# Editing a minibinder against an SH2 domain

The starting design was a 90-residue helical minibinder, and its target was an SH2 domain-containing protein from Euteleosteomorpha fish.

Target: MPNQQPWYHSNITRSKAEDLLSKAARDGSFLIRDSESIQGAYALCVLYQKCVYTYRILPSEHMKLSVQASEGVPIRFFSVLPELVDAYYNPNMGLVTHLQYSVQR

Starting design: QSLAELEIDAALERLRRMYDEKPAEIKEAVADGGIGSSEPYREFIRVAVEELRKRGVNMSYLEVERLFYRAVMNGKIEEFLEAIKEKMSQ

Folding the sequences together gives this model.
Amino acid sequence: MPNQQPWYHSNITRSKAEDLLSKAARDGSFLIRDSESIQGAYALCVLYQKCVYTYRILPSEHMKLSVQASEGVPIRFFSVLPELVDAYYNPNMGLVTHLQYSVQR
Amino acid sequence: QSLAELEIDAALERLRRMYDEKPAEIKEAVADGGIGSSEPYREFIRVAVEELRKRGVNMSYLEVERLFYRAVMNGKIEEFLEAIKEKMSQ
């Protein structure tokens, strides 16, 4: 079944994700990929000022998802990736910039 | 060499020593392609925030973390130290 979420890029590498985001070139461009190192985890990749900032999306107890937060940022839990993405379109959630432009497959 | 310049140099040397002593733990955020979560990493950012504050530069943890992440993505801790020095010298 094809993925219904265009910002989700299965099976791409960190290097490929960085290439896609650099070509998009707009601050707030983002995508989600699978983690290369942690099974069941994802990586949220956000472009800001020509640098790709990557945040781990980790599974927790009870099958929730959370963005691995910087110190001082409250940890938020979501049931599914689309819910997480919707929340992170809002500014001041602790990312380098809020999500603005999905980079589609 | 002014007292202020000597104090800035001492702050930068402290940060370099912390980084050199535990580079793997402090680089965690960028080695795995993500923002760091280890205590040595968080302590390093906190010390940078405090050294800036001592010189009257009020930067948040998040702002300093962004500078560090960018520097390590470029492969050079020196870019972070130069950015910190520039902030302290304004």
């Amino acid at each position: 079944m094809p993925n219904q979420q265009p910002w989700y890029h299965s099976n791409i590498t960190r290097s490929k994700a960085e290439d896609l985001l650099s070509k998009a070139a707009r601050d707030g461009s983002f995508l989600i990929r699978d983690s290369e190192s942690i099974q069941g985890a994802y990586a949220l990749c956000v472009l800001y000022q020509k640098c790709v900032y990557t945040y781990r999306i980790l599974p927790s107890e009870h099958m929730k998802l959370s963005v691995q937060a910087s110190e001082g940022v409250p940890i938020r839990f979501f049931s599914v990736l689309p819910e997480l993405v919707d929340a992170y379109y809002n500014p001041n959630m602790g990312l380098v910039t809020h999500l603005q432009y999905s980079v589609q497959r | 060499q002014s007292l202020a310049e000597l104090e800035i140099d001492a702050a930068l040397e402290r940060l370099r020593r912390m980084y050199d002593e535990k580079p793997a733990e402090i680089k965690e955020a960028v080695a795995d392609g993500g923002i760091g979560s280890s205590e040595p990493y968080r302590e390093f950012i906190r010390v940078a925030v405090e050294e800036l504050r001592k010189r009257g530069v009020n930067m948040s943890y998040l702002e300093v973390e962004r500078l560090f992440y960018r520097a390590v993505m470029n492969g050079k801790i020196e870019e972070f130290l130069e950015a910190i020095k520039e902030k302290m010298s304004q």

The binder's helix 4 lay against a target strand and nearby loops. Its R66, Y69 and M73 packed around target C51 and Y53, while Y61, L62 and E65 met the target loop from S70 to V73. From helix 3, R46 formed a salt bridge with target E71. Further along the interface, binder D32 paired with target R56, and the backbone of binder I35 hydrogen-bonded to that of target T54.

Every structure and binding outcome here was computed, and none was measured. Each design was compared with the template, meaning the best design so far. Edits always refer to binder residues.

## Design 1: E28→D, A29→L, R66→M

The predicted effect of these edits on affinity was detrimental. In helix 4, M66 still packed against target Y53 and V96 but lacked arginine's hydrogen bonds to Y53 and L95. In helix 2, L29 made no lasting contact, and D28 gained a salt bridge to target R56 while D32 lost its own. Helix 4 also lost packing at L62 and M73, so the cost may have been spread widely.

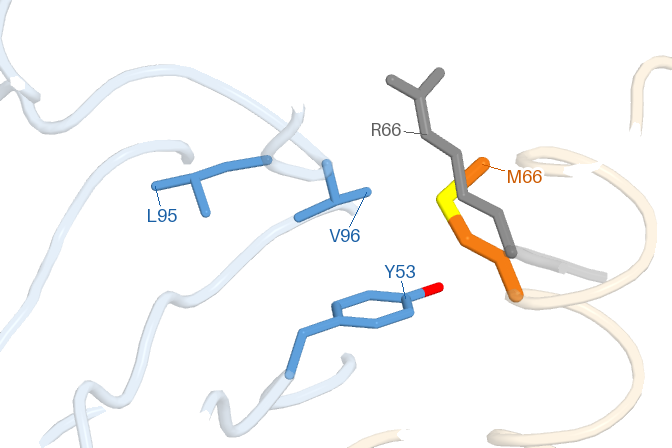
R66→M beside target Y53, L95 and V96, with the old side chain gray, the new one orange and target residues blue. Here and below, any dashes link polar atoms that lie close in one sampled model; the text goes by what most predictions agree on, which may be fewer bonds.

## Design 2: E65→G

As a variant of the template, E65→G was predicted to be a much weaker binder. E65 had hydrogen-bonded to target S70, and without it the binder could not be placed reliably. Glycine removes that side chain and tends to destabilize helices, so either effect could have mattered.

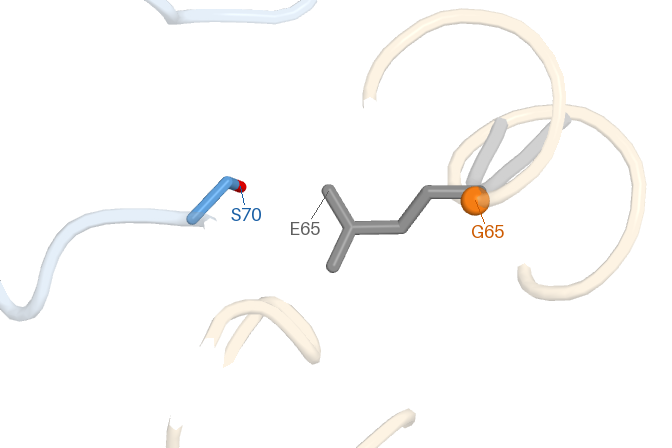
E65→G near target S70, overlaid on the template's pose.

## Design 3: K54→R

The computed binding call for K54→R was a gain, and it became the template. Neither lysine nor arginine at this helix 3 position touched the target consistently, so the contacts did not explain the result.

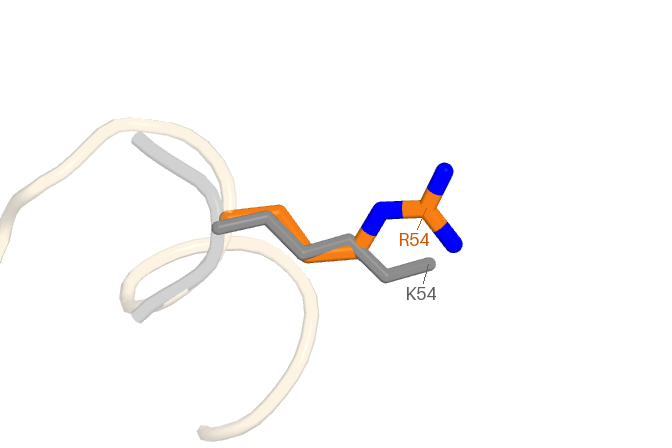
K54→R, with no target residue near enough to draw.

## Design 4: A29→N, Y61→D, Y69→L

In this variant, the modelled bond with the target was far weaker than in the template. No dependable pose emerged. A29 had made no stable contact, but Y61 had packed against target E71, where aspartate would bring like charges together. Y69 had covered target C51 and Y53 and hydrogen-bonded to the T54 backbone, which leucine's side chain cannot do. Either tyrosine could account for the loss.

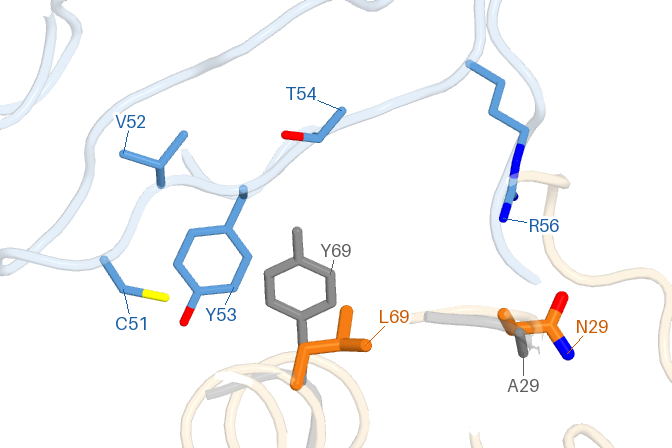
Y69→L and A29→N overlaid on the template's pose, with target C51, V52, Y53, T54 and R56.

## Design 5: A29→I, Y69→M, M73→E

The expected effect on affinity was strongly detrimental. The binder's placement again became uncertain. Methionine at 69 offered neither tyrosine's ring nor its hydroxyl. M73 had only grazed target R14, E18 and V52, but glutamate there might have repelled E18. A29 had contributed no regular contact.

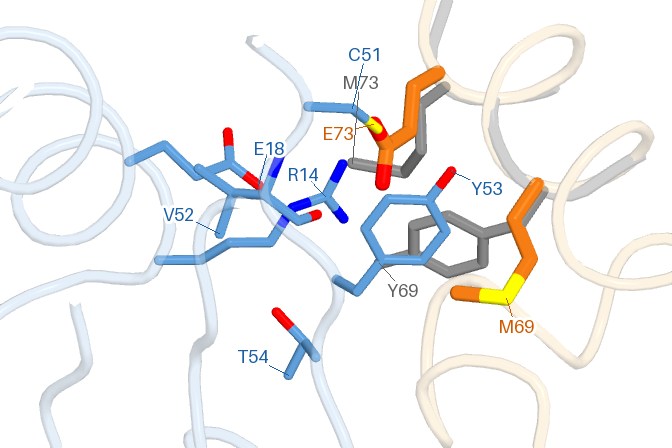
Y69→M and M73→E overlaid on the template's pose, with target R14, E18 and C51 through T54.

## Design 6: L62→M, R66→P, M73→K

This helix 4 variant was predicted to bind more strongly, and all three edits were carried forward. K73 turned a glancing contact into a salt bridge with target E18. M62 packed against target S70 and G94, where leucine had met V73. P66 gave up the bond to target L95 but kept the backbone hydrogen bond to Y53 and the packing on Y53 and V96. Binder Y69 also gained a hydrogen bond to target R14.

Proline often disrupts helices, yet it was accommodated here. The new charge pair plausibly helped, although no edit was tested alone.

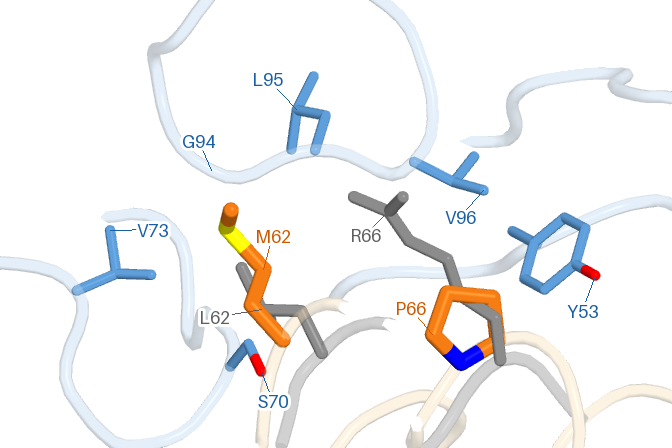
R66→P and L62→M among target Y53, S70, V73, G94, L95 and V96.

## Design 7: Y61→L

The predicted binding call for Y61→L was a loss. Tyrosine had packed against both target S70 and E71, whereas leucine reached only E71. Across the interface, binder I35 lost its backbone pairing with target T54, while D32 and G33 made new backbone bonds to target R56. The broad ring may have helped set how the whole binder sat.

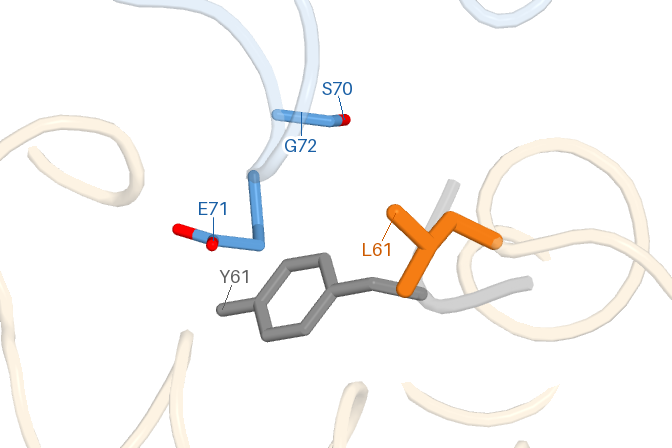
Y61→L beside target S70, E71 and G72.

## Design 8: E7→R, A31→L, E50→R

Here the modelled bond was about as strong as in the template, which was retained. Position 7 in helix 1 and position 50 in helix 3 had no lasting target contact with either charge. In helix 2, L31 kept alanine's backbone hydrogen bond to target R14, an interaction that needs no particular side chain.

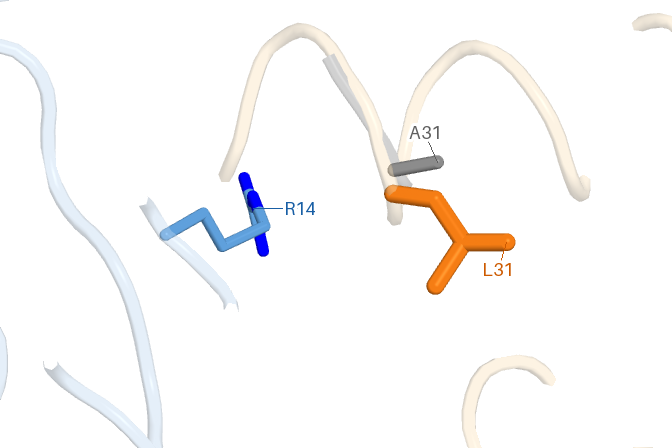
A31→L beside target R14.

## Design 9: M62→E, P66→R, K73→Q

The computed effect on affinity was severely detrimental. E62 lost methionine's packing on target S70 and G94. R66 touched target Y48 and V96 but no longer engaged Y53. Neutral Q73 exchanged the salt bridge with target E18 for a hydrogen bond to the V52 backbone, and binder I35 came unpaired from target T54. Arginine had reached Y53 in the starting design, so its behavior seemed to depend on its neighbors.

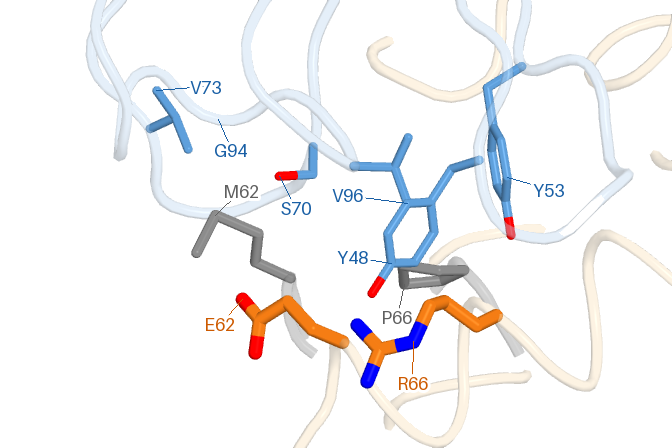
P66→R and M62→E with target Y48, Y53, S70, V73, G94 and V96.

## Design 10: A31→L, F44→I, I45→V

This variant was predicted to be a stronger binder and became the template. L31 now packed against target R14 in place of the backbone hydrogen bond. Binder D32 regained its bonds to target S37 and R56, and Y69 traded its bond to target R14 for one to the V52 backbone.

Positions 44 and 45 in helix 3 had no persistent target contact before or after. Since A31→L had brought no gain in design 8, these smaller side chains may have helped by adjusting the binder's own packing.

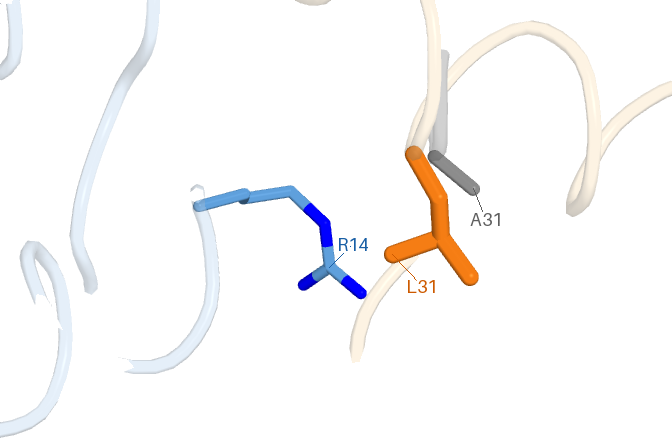
A31→L next to target R14.

## Design 11: I35→T, R42→V, Y69→I

The modelled binding call was a large loss. No reliable pose was found. The loop residue I35 had packed against target Y55, and threonine offered less nonpolar surface. Isoleucine at 69 could not supply tyrosine's hydrogen bonds to the target V52 and T54 backbone. R42 in helix 3 had only brushed target E71, making it a less likely cause.

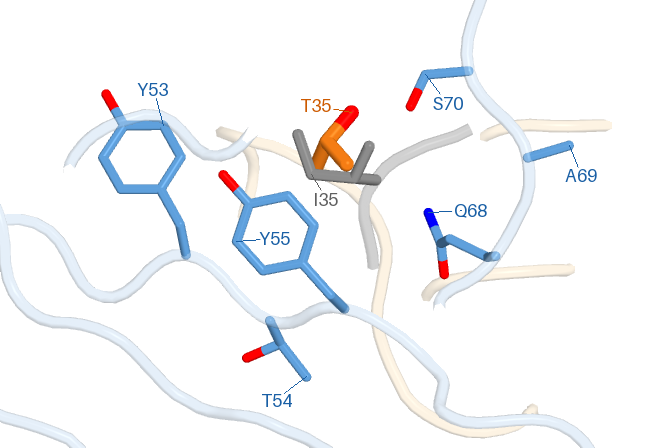
I35→T with target Y53 through Y55 and Q68 through S70.

## Design 12: I35→P, R46→N, M62→E

In this variant, the predicted bond was much weaker than in the template. P35 lost both the backbone pairing with target T54 and the packing on Y55, consistent with proline's missing amide hydrogen. N46 reduced the salt bridge with target E71 to a hydrogen bond. E62 only skimmed the target loop, whereas methionine had packed against S70, V73 and G94. Each change could have contributed.

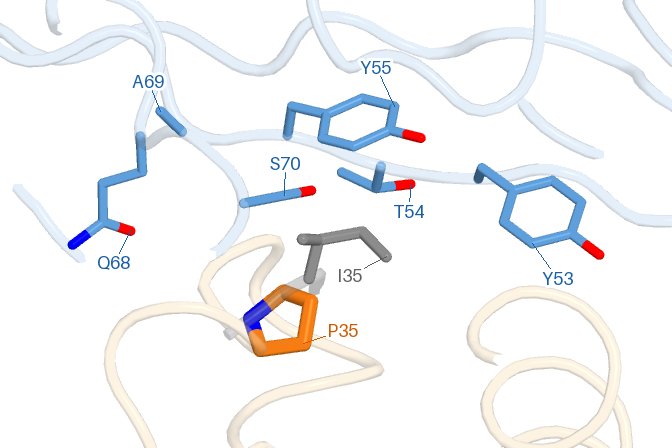
I35→P with target Y53 through Y55 and Q68 through S70.

## Design 13: E7→S, P23→S, E86→K

Essentially no effect on affinity was expected, and the template stayed. These positions, in helices 1, 2 and 5, had no regular contact with the target before or after editing.

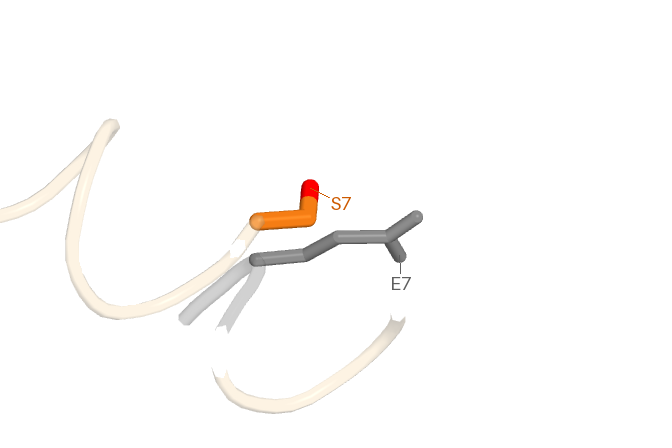
E7→S, with no target residue within drawing range.

## Design 14: L31→V, R42→E, Y61→F

This variant was predicted to bind far more weakly. Its pose was unresolved, leaving the cause open. Valine shortened the side chain that had packed on target R14, and E42 put a negative charge near target E71. Phenylalanine kept the ring that had rested on target S70 and E71 but dropped its hydroxyl.

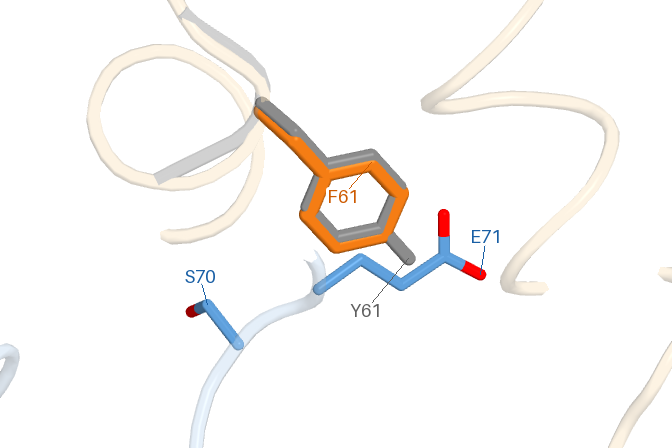
Y61→F overlaid on the template's pose, beside target S70 and E71.

## Design 15: L31→M, Y61→P, R70→K

The computed call was a large loss of binding. M31 still packed on target R14, and K70 still met target C51 and Q49, although arginine's hydrogen bond had been to the Q49 backbone. P61, however, lost tyrosine's contacts entirely, making it the leading suspect. As with Y61→L, binder I35 separated from target T54. Binder D32 also lost its bond to target S37 and its salt bridge with R56.

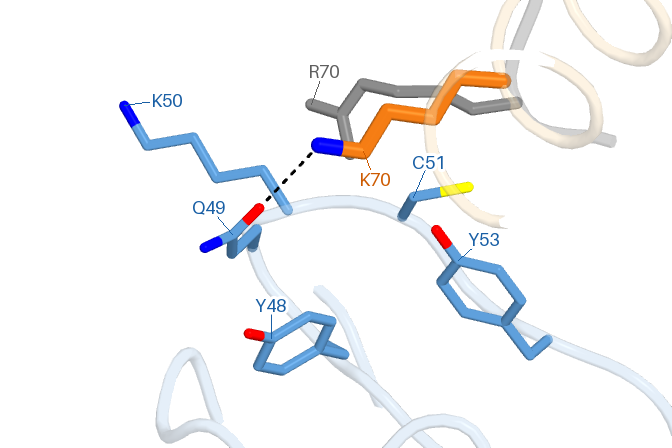
R70→K with target Y48 through C51 and Y53.

## Design 16: G33→A, E65→D, Y69→K

The modelled bond was far weaker than in the template. The binder had no trustworthy placement. Alanine added bulk where G33, in helix 2, had lightly touched target T54 and R56. Aspartate shortened the reach toward target S70, and lysine put a flexible, charged chain where Y69 had covered target C51 and Y53. Their effects could not be separated.

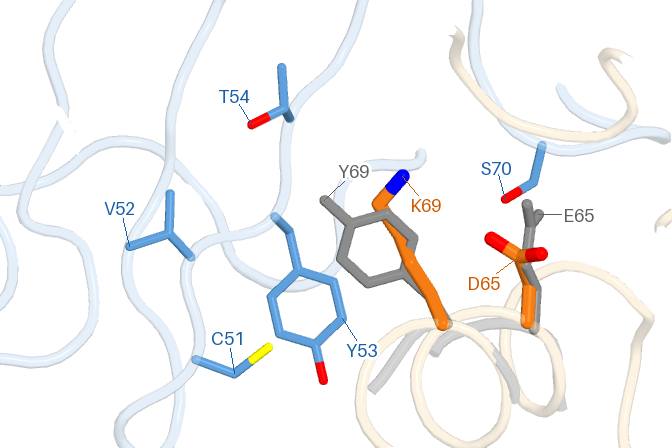
Y69→K and E65→D overlaid on the template's pose, with target C51 through T54 and S70.

## Design 17: D32→S, I44→V, E86→K

The predicted effect on affinity was detrimental. S32 hydrogen-bonded to target R56 but lost aspartate's salt bridge there and its bond to S37. Binder I35 lost its pairing with target T54, and a new salt bridge from binder R42 to target E71 apparently did not compensate. Positions 44 and 86 stayed out of contact, so losing the charge at 32 was the likeliest cause.

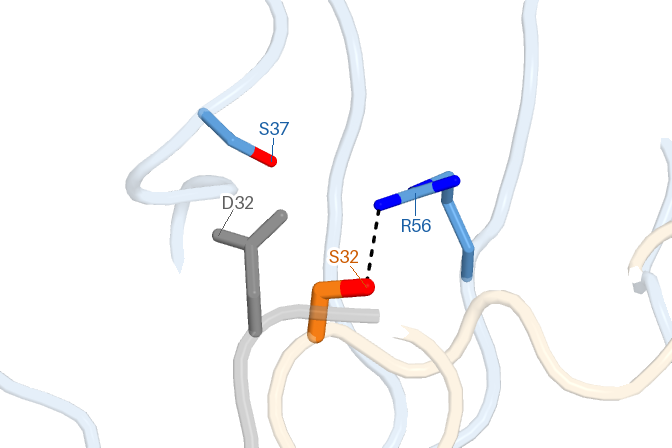
D32→S beside target S37 and R56.

## The final design

Design 10 was the best overall, with a confidently modelled interface and far better predicted binding than the start. It carried A31→L, F44→I, I45→V, K54→R, L62→M, R66→P and M73→K.

Final design: QSLAELEIDAALERLRRMYDEKPAEIKEAVLDGGIGSSEPYREIVRVAVEELRRRGVNMSYMEVEPLFYRAVKNGKIEEFLEAIKEKMSQ

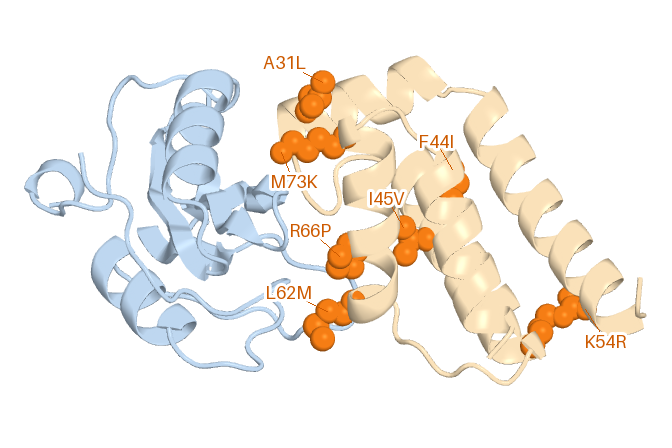
The final complex, with the target pale blue, the binder pale orange and side chains that differ from the start as orange spheres.

## What this target wants from a binder

The predictions favored a well-packed helix 4. Single edits supported glutamate at 65, reaching target S70, and tyrosine at 61, lying on target S70 and E71. Tyrosine at 69 combined packing with hydrogen bonds to the target strand, and every design replacing it lost a reliable pose, though always alongside other edits. Methionine at 62, proline at 66 and lysine at 73 were favored as a set, offering two nonpolar contacts and a positive charge for target E18.

Around that helix, the best model used leucine at 31 against target R14, aspartate at 32 for target S37 and R56, and arginine at 46 for target E71. Isoleucine at 35 packed on target Y55 and paired with the T54 backbone, a pairing that several designs with weaker predicted binding lost.

The predictions argued against glycine at 65, leucine at 61 and replacing Y69. From combined edits, they also cautioned against proline at 35 or 61, removing the charge at 32, and placing acidic side chains near target E71 or E18. Edits away from the interface were sometimes neutral and sometimes part of a predicted gain, so contacts alone were an incomplete guide.